# Minibinder mutants against 8-oxo-dGTP diphosphatase

The target was 8-oxo-dGTP diphosphatase from the Terrabacteria group.

Target sequence: MKSYNCIIVLNKEKDRILFCKRMKDPYEGLYNFVGGKIEEGEDSLAAAYRELYEETGITDKDIILYPFMDYIWHFQQIRMEVYVGVLKNEVELQREKHPLCWLDFSQDFFDMKLFAGEGNIGHMIEILKMTKLSD

Starting binder: PTLIRRFELDGETVLLTIVLQEDGETVVVTVSRPSPEGRIVAEPVGVPAERADEAIEELLRLAREEVRR

Co-folded model of the target and the binder:
Amino acid sequence: MKSYNCIIVLNKEKDRILFCKRMKDPYEGLYNFVGGKIEEGEDSLAAAYRELYEETGITDKDIILYPFMDYIWHFQQIRMEVYVGVLKNEVELQREKHPLCWLDFSQDFFDMKLFAGEGNIGHMIEILKMTKLSD
Amino acid sequence: PTLIRRFELDGETVLLTIVLQEDGETVVVTVSRPSPEGRIVAEPVGVPAERADEAIEELLRLAREEVRR
Repeated sequence: MKSYNCIIVLNKEKDRILFCKRMKDPYEGLYNFVGGKIEEGEDSLAAAYRELYEETGITDKDIILYPFMDYIWHFQQIRMEVYVGVLKNEVELQREKHPLCWLDFSQDFFDMKLFAGEGNIGHMIEILKMTKLSD
Repeated sequence: PTLIRRFELDGETVLLTIVLQEDGETVVVTVSRPSPEGRIVAEPVGVPAERADEAIEELLRLAREEVRR
């Protein structure tokens, strides 16, 4: 089974979510969460912080990541660990690989012309809306 | 088009979404439920739209079993 992660990052005010715009397939030109493959033998939480740092420059000094959801595609033999965190302060983002942007909750996160994941980003955000988050 | 439904099963909230894909013939059905490990588990399933009801019934049955553990 291949294991991946993605990280939902909220700004300090909890009114915006961090996305990247995919520069290649799958989902070229669409918004997606930051994340990637969990390496064999790698600790799950460490992998989440590593992917977040590699793609954005955000560190464990800026954010505390919490386990949020597990996505399982049984037929594809894929597992995705979803983490969530709220930034403690404004952070200067490193944008070397993908454009990064903050989107508010007014978006239609189910719109497959804008968001990757065949509706999964929308599903995750609906769960997020029902979740009480710590600072 | 997207259908979003929230249910209460034994005091736990379960989220169901059904998302029609761009082919107009396939839906992705996803149920999120609590797990014994304390995480929320989501299991997306792509099915022909005419089989959505069967997929929904099976996913809700599995979610009910997990909540009752």

All structures and outcomes here came from computational prediction, and none was measured in an experiment.

## Thr2 to Arg, Ile4 to Trp

Under the binder mutations Thr2 to Arg and Ile4 to Trp, the predicted interface became weaker. Loop position 2 kept target Phe110 and added a salt bridge to target Asp108, while position 4, in the first strand, still met target Phe110 and Glu126. The contacts did not explain the decline, and the start remained the running best.

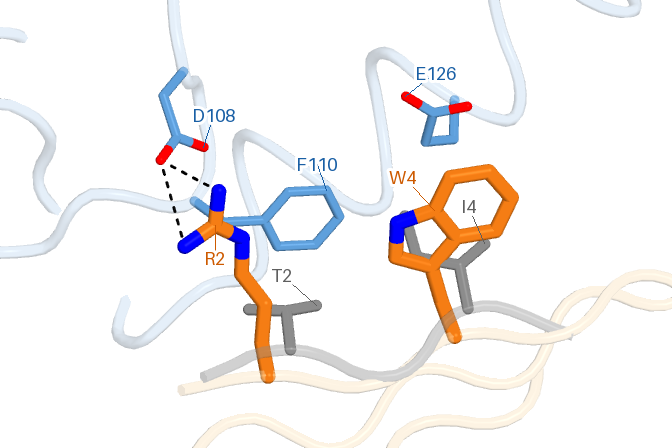
Thr2 to Arg and Ile4 to Trp, old side chains gray and new orange, with target Asp108, Phe110 and Glu126 in blue. In every panel, a dashed line is a polar contact in that particular model; only those that persist from model to model count as bonds in the text.

## Val31 to Met, Ala42 to Leu

Against the target, Val31 to Met with Ala42 to Leu made for an essentially unchanged binder in the prediction. Ala42, in the fourth strand, had touched target Tyr71 and formed backbone hydrogen bonds with target Asp70 and Ile72; leucine only rested against Ile72. Binder Arg39 traded its salt bridge with target Asp70 for a backbone bond, perhaps compensating. Position 31 stayed peripheral.

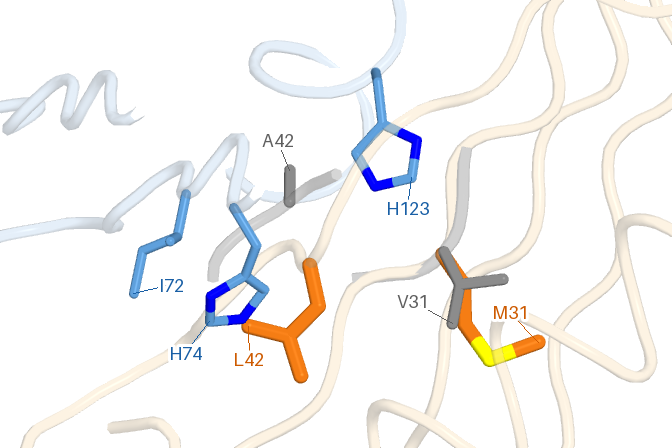
Val31 to Met and Ala42 to Leu near target Ile72, His74 and His123, with the old binder laid onto the new pose.

## Gln21 to Tyr, Ile40 to Trp

Judged against the running best, the modelled hold with Gln21 to Tyr and Ile40 to Trp was neither firmer nor looser. Tyr21 kept the loop's contacts with target Met112 and Glu118. Trp40 reached target Ile127 and Met130 and added a backbone bond to target Phe68, without net benefit.

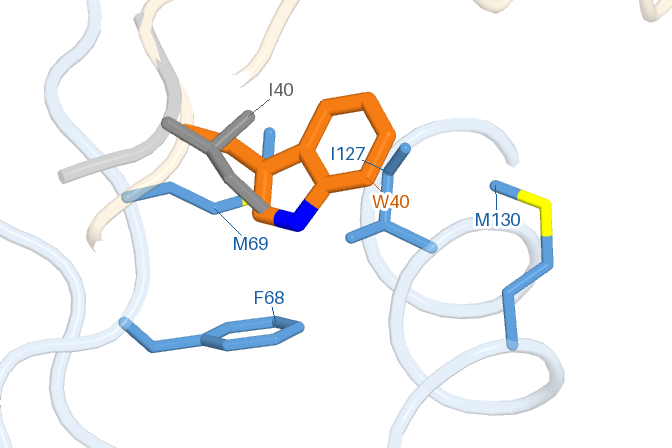
Ile40 to Trp among target Phe68, Met69, Ile127 and Met130.

## Thr13 to Arg, Val19 to Ser

When Thr13 to Arg and Val19 to Ser were applied to the second strand, predicted binding stayed flat. Serine largely gave up valine's packing against target Phe110 and Gly119, suggesting that this contact was dispensable. Position 13 lost only a marginal contact with target Met130.

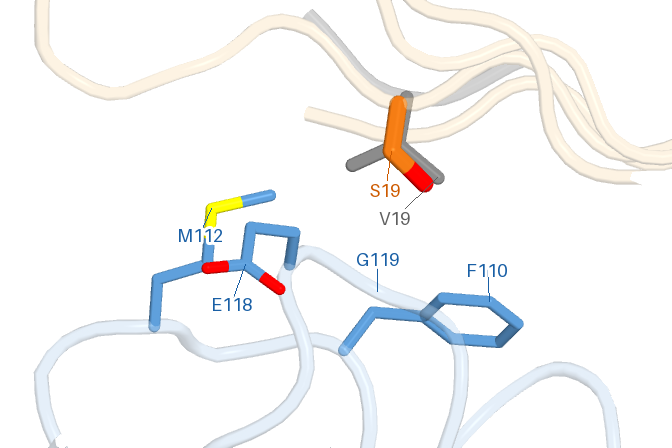
Val19 to Ser near target Phe110, Met112, Glu118 and Gly119.

## Ser32 to Trp, Ala42 to Thr

In the mutant with Ser32 to Trp and Ala42 to Thr, the computed hold was far weaker. No reliable pose emerged. Ser32, in the third strand, had hydrogen-bonded to target His123 and lain against target Ile127, where tryptophan may not fit. Branched threonine might also have disturbed the strand pairing, although leucine had been tolerated there.

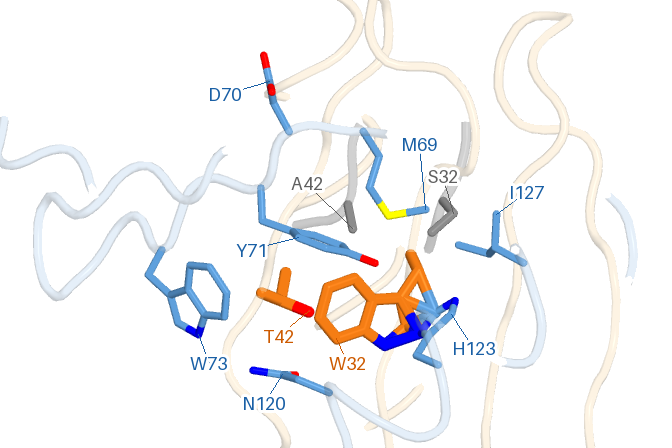
Ser32 to Trp and Ala42 to Thr with target Asp70, Tyr71, His123 and Ile127.

## Arg6 to Leu, Glu43 to Pro

With Arg6 to Leu and Glu43 to Pro, recognition of the target was predicted to deteriorate. Position 6 lost its salt bridge to target Glu126, and position 43 its hydrogen bond to target His74. Binder Ala42 also lost its backbone bond to target Ile72, plausibly because proline distorted the strand. Either mutation could have been responsible.

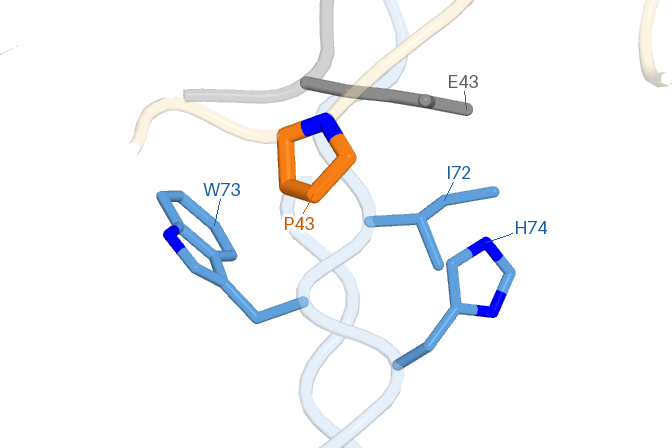
Glu43 to Pro beside target Ile72, Trp73 and His74.

## Leu15 to Ala

Under Leu15 to Ala, the modelled interface became weaker. Leucine had extended from the second strand onto the target helix at His123, Glu126, Ile127 and Met130, which alanine scarcely reached. This isolated change suggested that the helix needed a sizeable hydrophobic partner here.

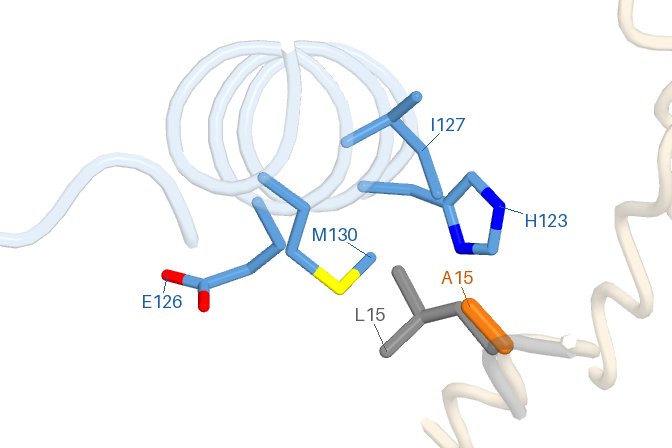
Leu15 to Ala facing target His123, Glu126, Ile127 and Met130.

## Leu20 to Pro, Glu43 to Thr

Leu20 to Pro with Glu43 to Thr made for a better predicted binder, which became the running best. Threonine touched target His74 without glutamate's hydrogen bond, and position 20 still only grazed target Met112. Binder Ile40 gained a backbone bond to target Phe68. Threonine's preference for strands may have helped the pairing, but neither mutation was tested alone.

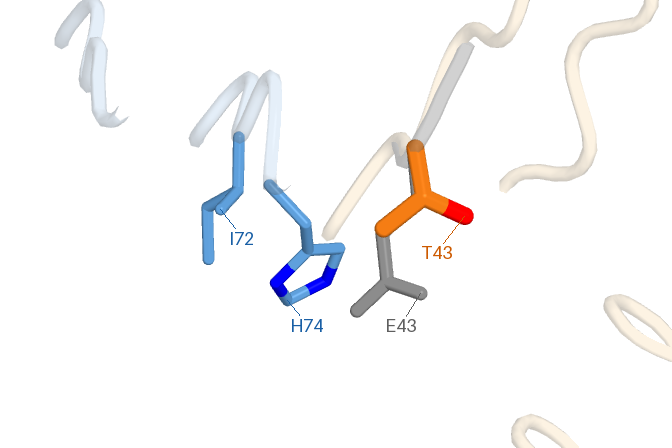
Glu43 to Thr beside target Ile72 and His74.

## Val28 to Asp, Val45 to Phe

Judged against the running best, the computed hold with Val28 to Asp and Val45 to Phe was far looser. Position 28 remained at the fringe of target Glu118, and position 45 lost its faint contact with target Phe75. Repulsion between the acidic side chains was possible, but such slight contacts left the large drop unexplained.

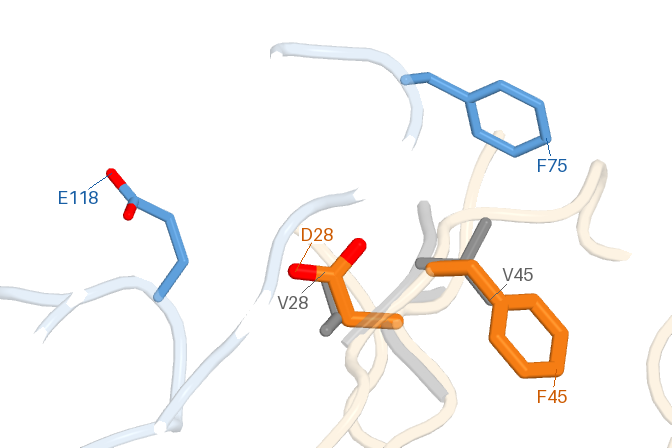
Val28 to Asp and Val45 to Phe with target Phe75 and Glu118.

## Thr13 to Met, Gln21 to Gly

When Thr13 to Met and Gln21 to Gly were applied, expected binding stayed level. Glycine gave up glutamine's hydrogen bond to the backbone of target Glu118 and most of its contact with target Met112, which binder Val19 now touched. Met13 found no steady partner. Neither position appeared essential.

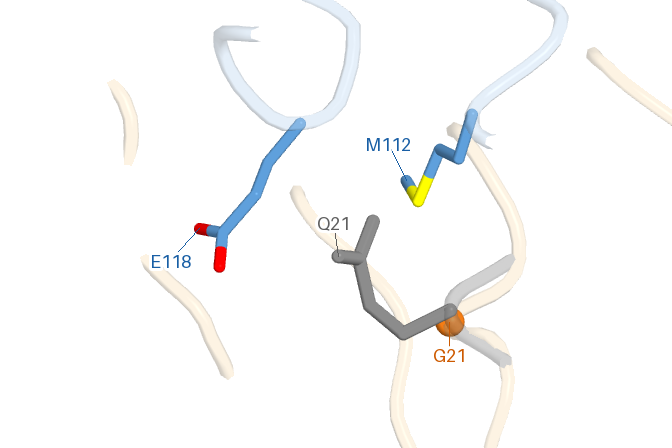
Gln21 to Gly near target Met112 and Glu118.

## Glu22 to Lys, Thr43 to Val

In the mutant with Glu22 to Lys and Thr43 to Val, the predicted hold was stronger, and both mutations were carried forward. Loop residue 22 still lay against target Met112, while Val43 left target His74 and only brushed target Ile72. The binder's helix now met those residues through Leu62 and Glu66, respectively, and binder Ile40 reached target Ile127. The gain may therefore have been indirect.

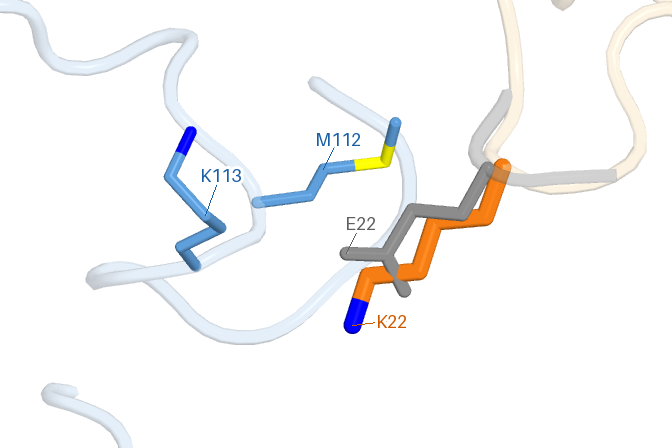
Glu22 to Lys near target Met112 and Lys113.

## Ile40 to Ala, Pro44 to Ser

With Ile40 to Ala and Pro44 to Ser, modelled recognition continued essentially unaltered. Ala40 lost target Ile127 but kept its backbone bonds. Ser44 lost target Trp73 but, having the amide hydrogen that proline lacks, paired with the backbone of target Ile72 and His74. Gains and losses may have cancelled.

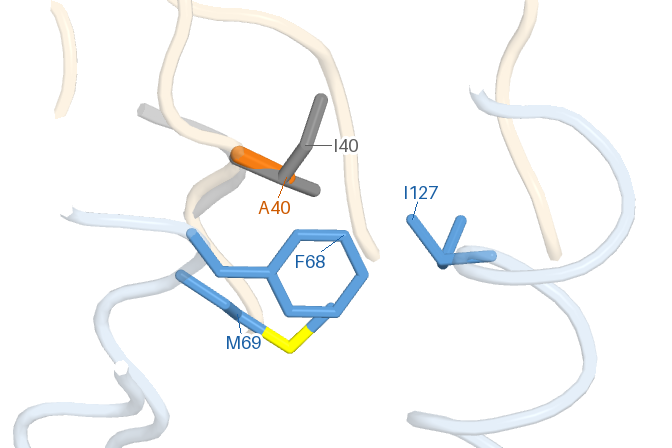
Ile40 to Ala with target Phe68, Met69 and Ile127.

## Pro20 to Ile, Ala42 to Glu

Under Pro20 to Ile and Ala42 to Glu, the computed interface became far weaker. The binder could not be placed with confidence. Position 20 had been peripheral as leucine or proline, so the likelier cause was burial of a charge at position 42, beside target Asp70 and Tyr71.

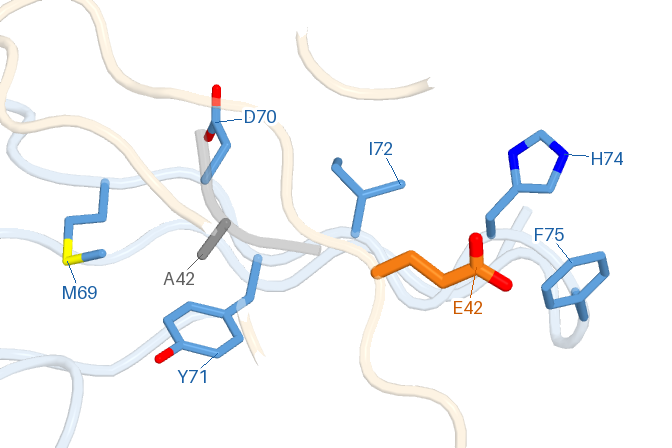
Ala42 to Glu near target Asp70, Tyr71 and Ile72, with the mutant laid onto the earlier design's pose.

## Pro34 to Ile

Against the target, Pro34 to Ile made for a better predicted binder and became the running best. Proline had lacked a steady contact, whereas isoleucine lightly touched target Ile127 and Met130. Binder Ser32 settled against target Ile127, and binder Ile40 exchanged its backbone bond to target Phe68 for packing. Isoleucine may have regularized the third strand while adding hydrophobic surface.

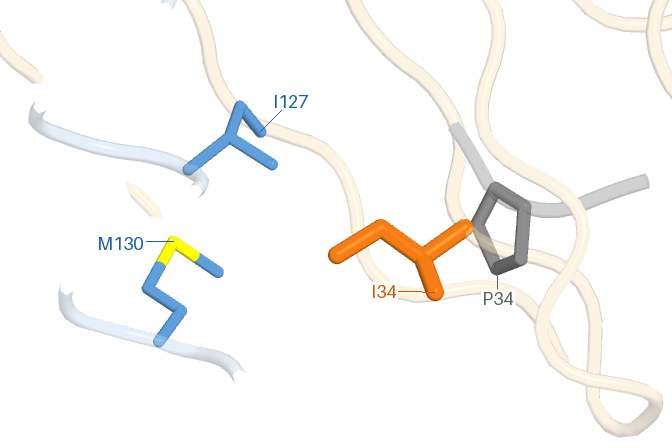
Pro34 to Ile facing target Ile127 and Met130.

## Gln21 to Arg

Judged against the running best, the Gln21 to Arg mutant's modelled hold was neither firmer nor looser. A salt bridge to target Glu118 replaced glutamine's packing and its hydrogen bond to that residue's backbone, apparently an even trade.

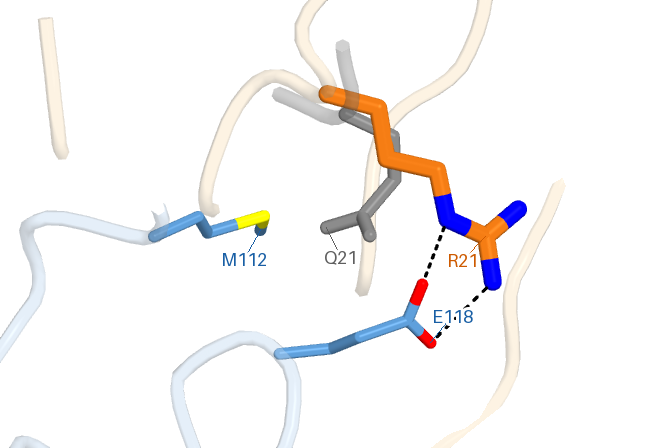
Gln21 to Arg near target Met112 and Glu118.

## Ile40 to Leu, Val41 to Leu

When Ile40 to Leu and Val41 to Leu were applied, predicted binding went down sharply. Leu40 lost target Phe68, while Leu41 pressed more closely on target Asp70 and Ile72. Binder Thr30, Ser32 and Val45 lost target Tyr71, Ile127 and Phe75, respectively. Removing adjacent beta-branched residues, which favor strands, may have shifted the sheet, although position 40 had accepted tryptophan and alanine in other mutants.

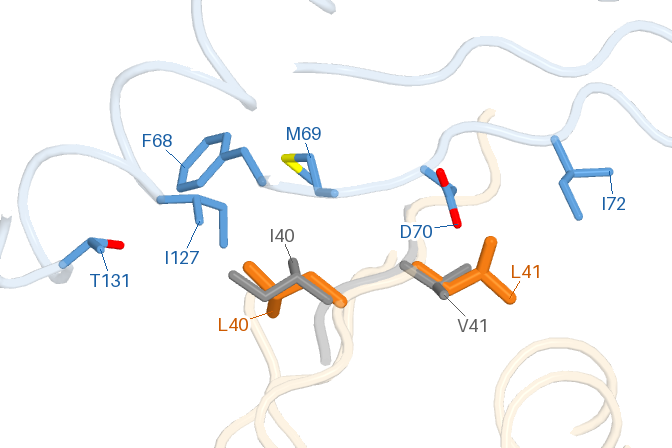
Ile40 to Leu and Val41 to Leu with target Phe68, Met69, Asp70, Ile72 and Ile127.

## Leu20 to Pro, Glu22 to Lys, Pro34 to Ile, Glu43 to Val

The overall best carried these four mutations. Its interface was confidently modelled, and its predicted binding was far better than that of the start.

Final binder: PTLIRRFELDGETVLLTIVPQKDGETVVVTVSRISPEGRIVAVPVGVPAERADEAIEELLRLAREEVRR

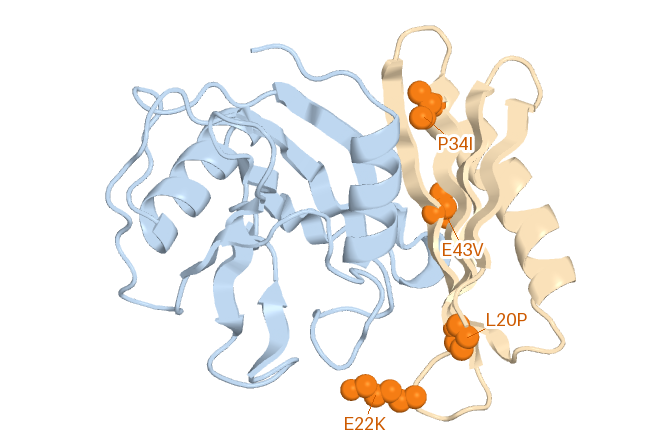
The final complex, target pale blue and binder pale orange, with side chains that differ from the start as orange spheres.

The predictions favored a binder whose fourth strand paired with target Asp70 and Ile72 through the backbone at positions 40 and 42, and whose sheet covered the target helix from His123 to Met130. Binder position 15 was the clearest case for a substantial hydrophobic side chain, while the binder's small polar Thr17 and Ser32 hydrogen-bonded to target His123. Isoleucine was preferred to proline at binder position 34; Pro20, Lys22 and Val43 were supported only in pairs. Positions 13, 19 and 21 were permissive.

The predictions disfavored shortening binder Leu15. Paired mutations also cautioned, less certainly, against bulky aromatics at binder positions 4, 32 and 45, acids at 28 and 42, threonine at 42, proline at 43, and leucines at both 40 and 41. Added salt bridges did not accompany any improvement, and preserving the fit of the strands appeared to matter more.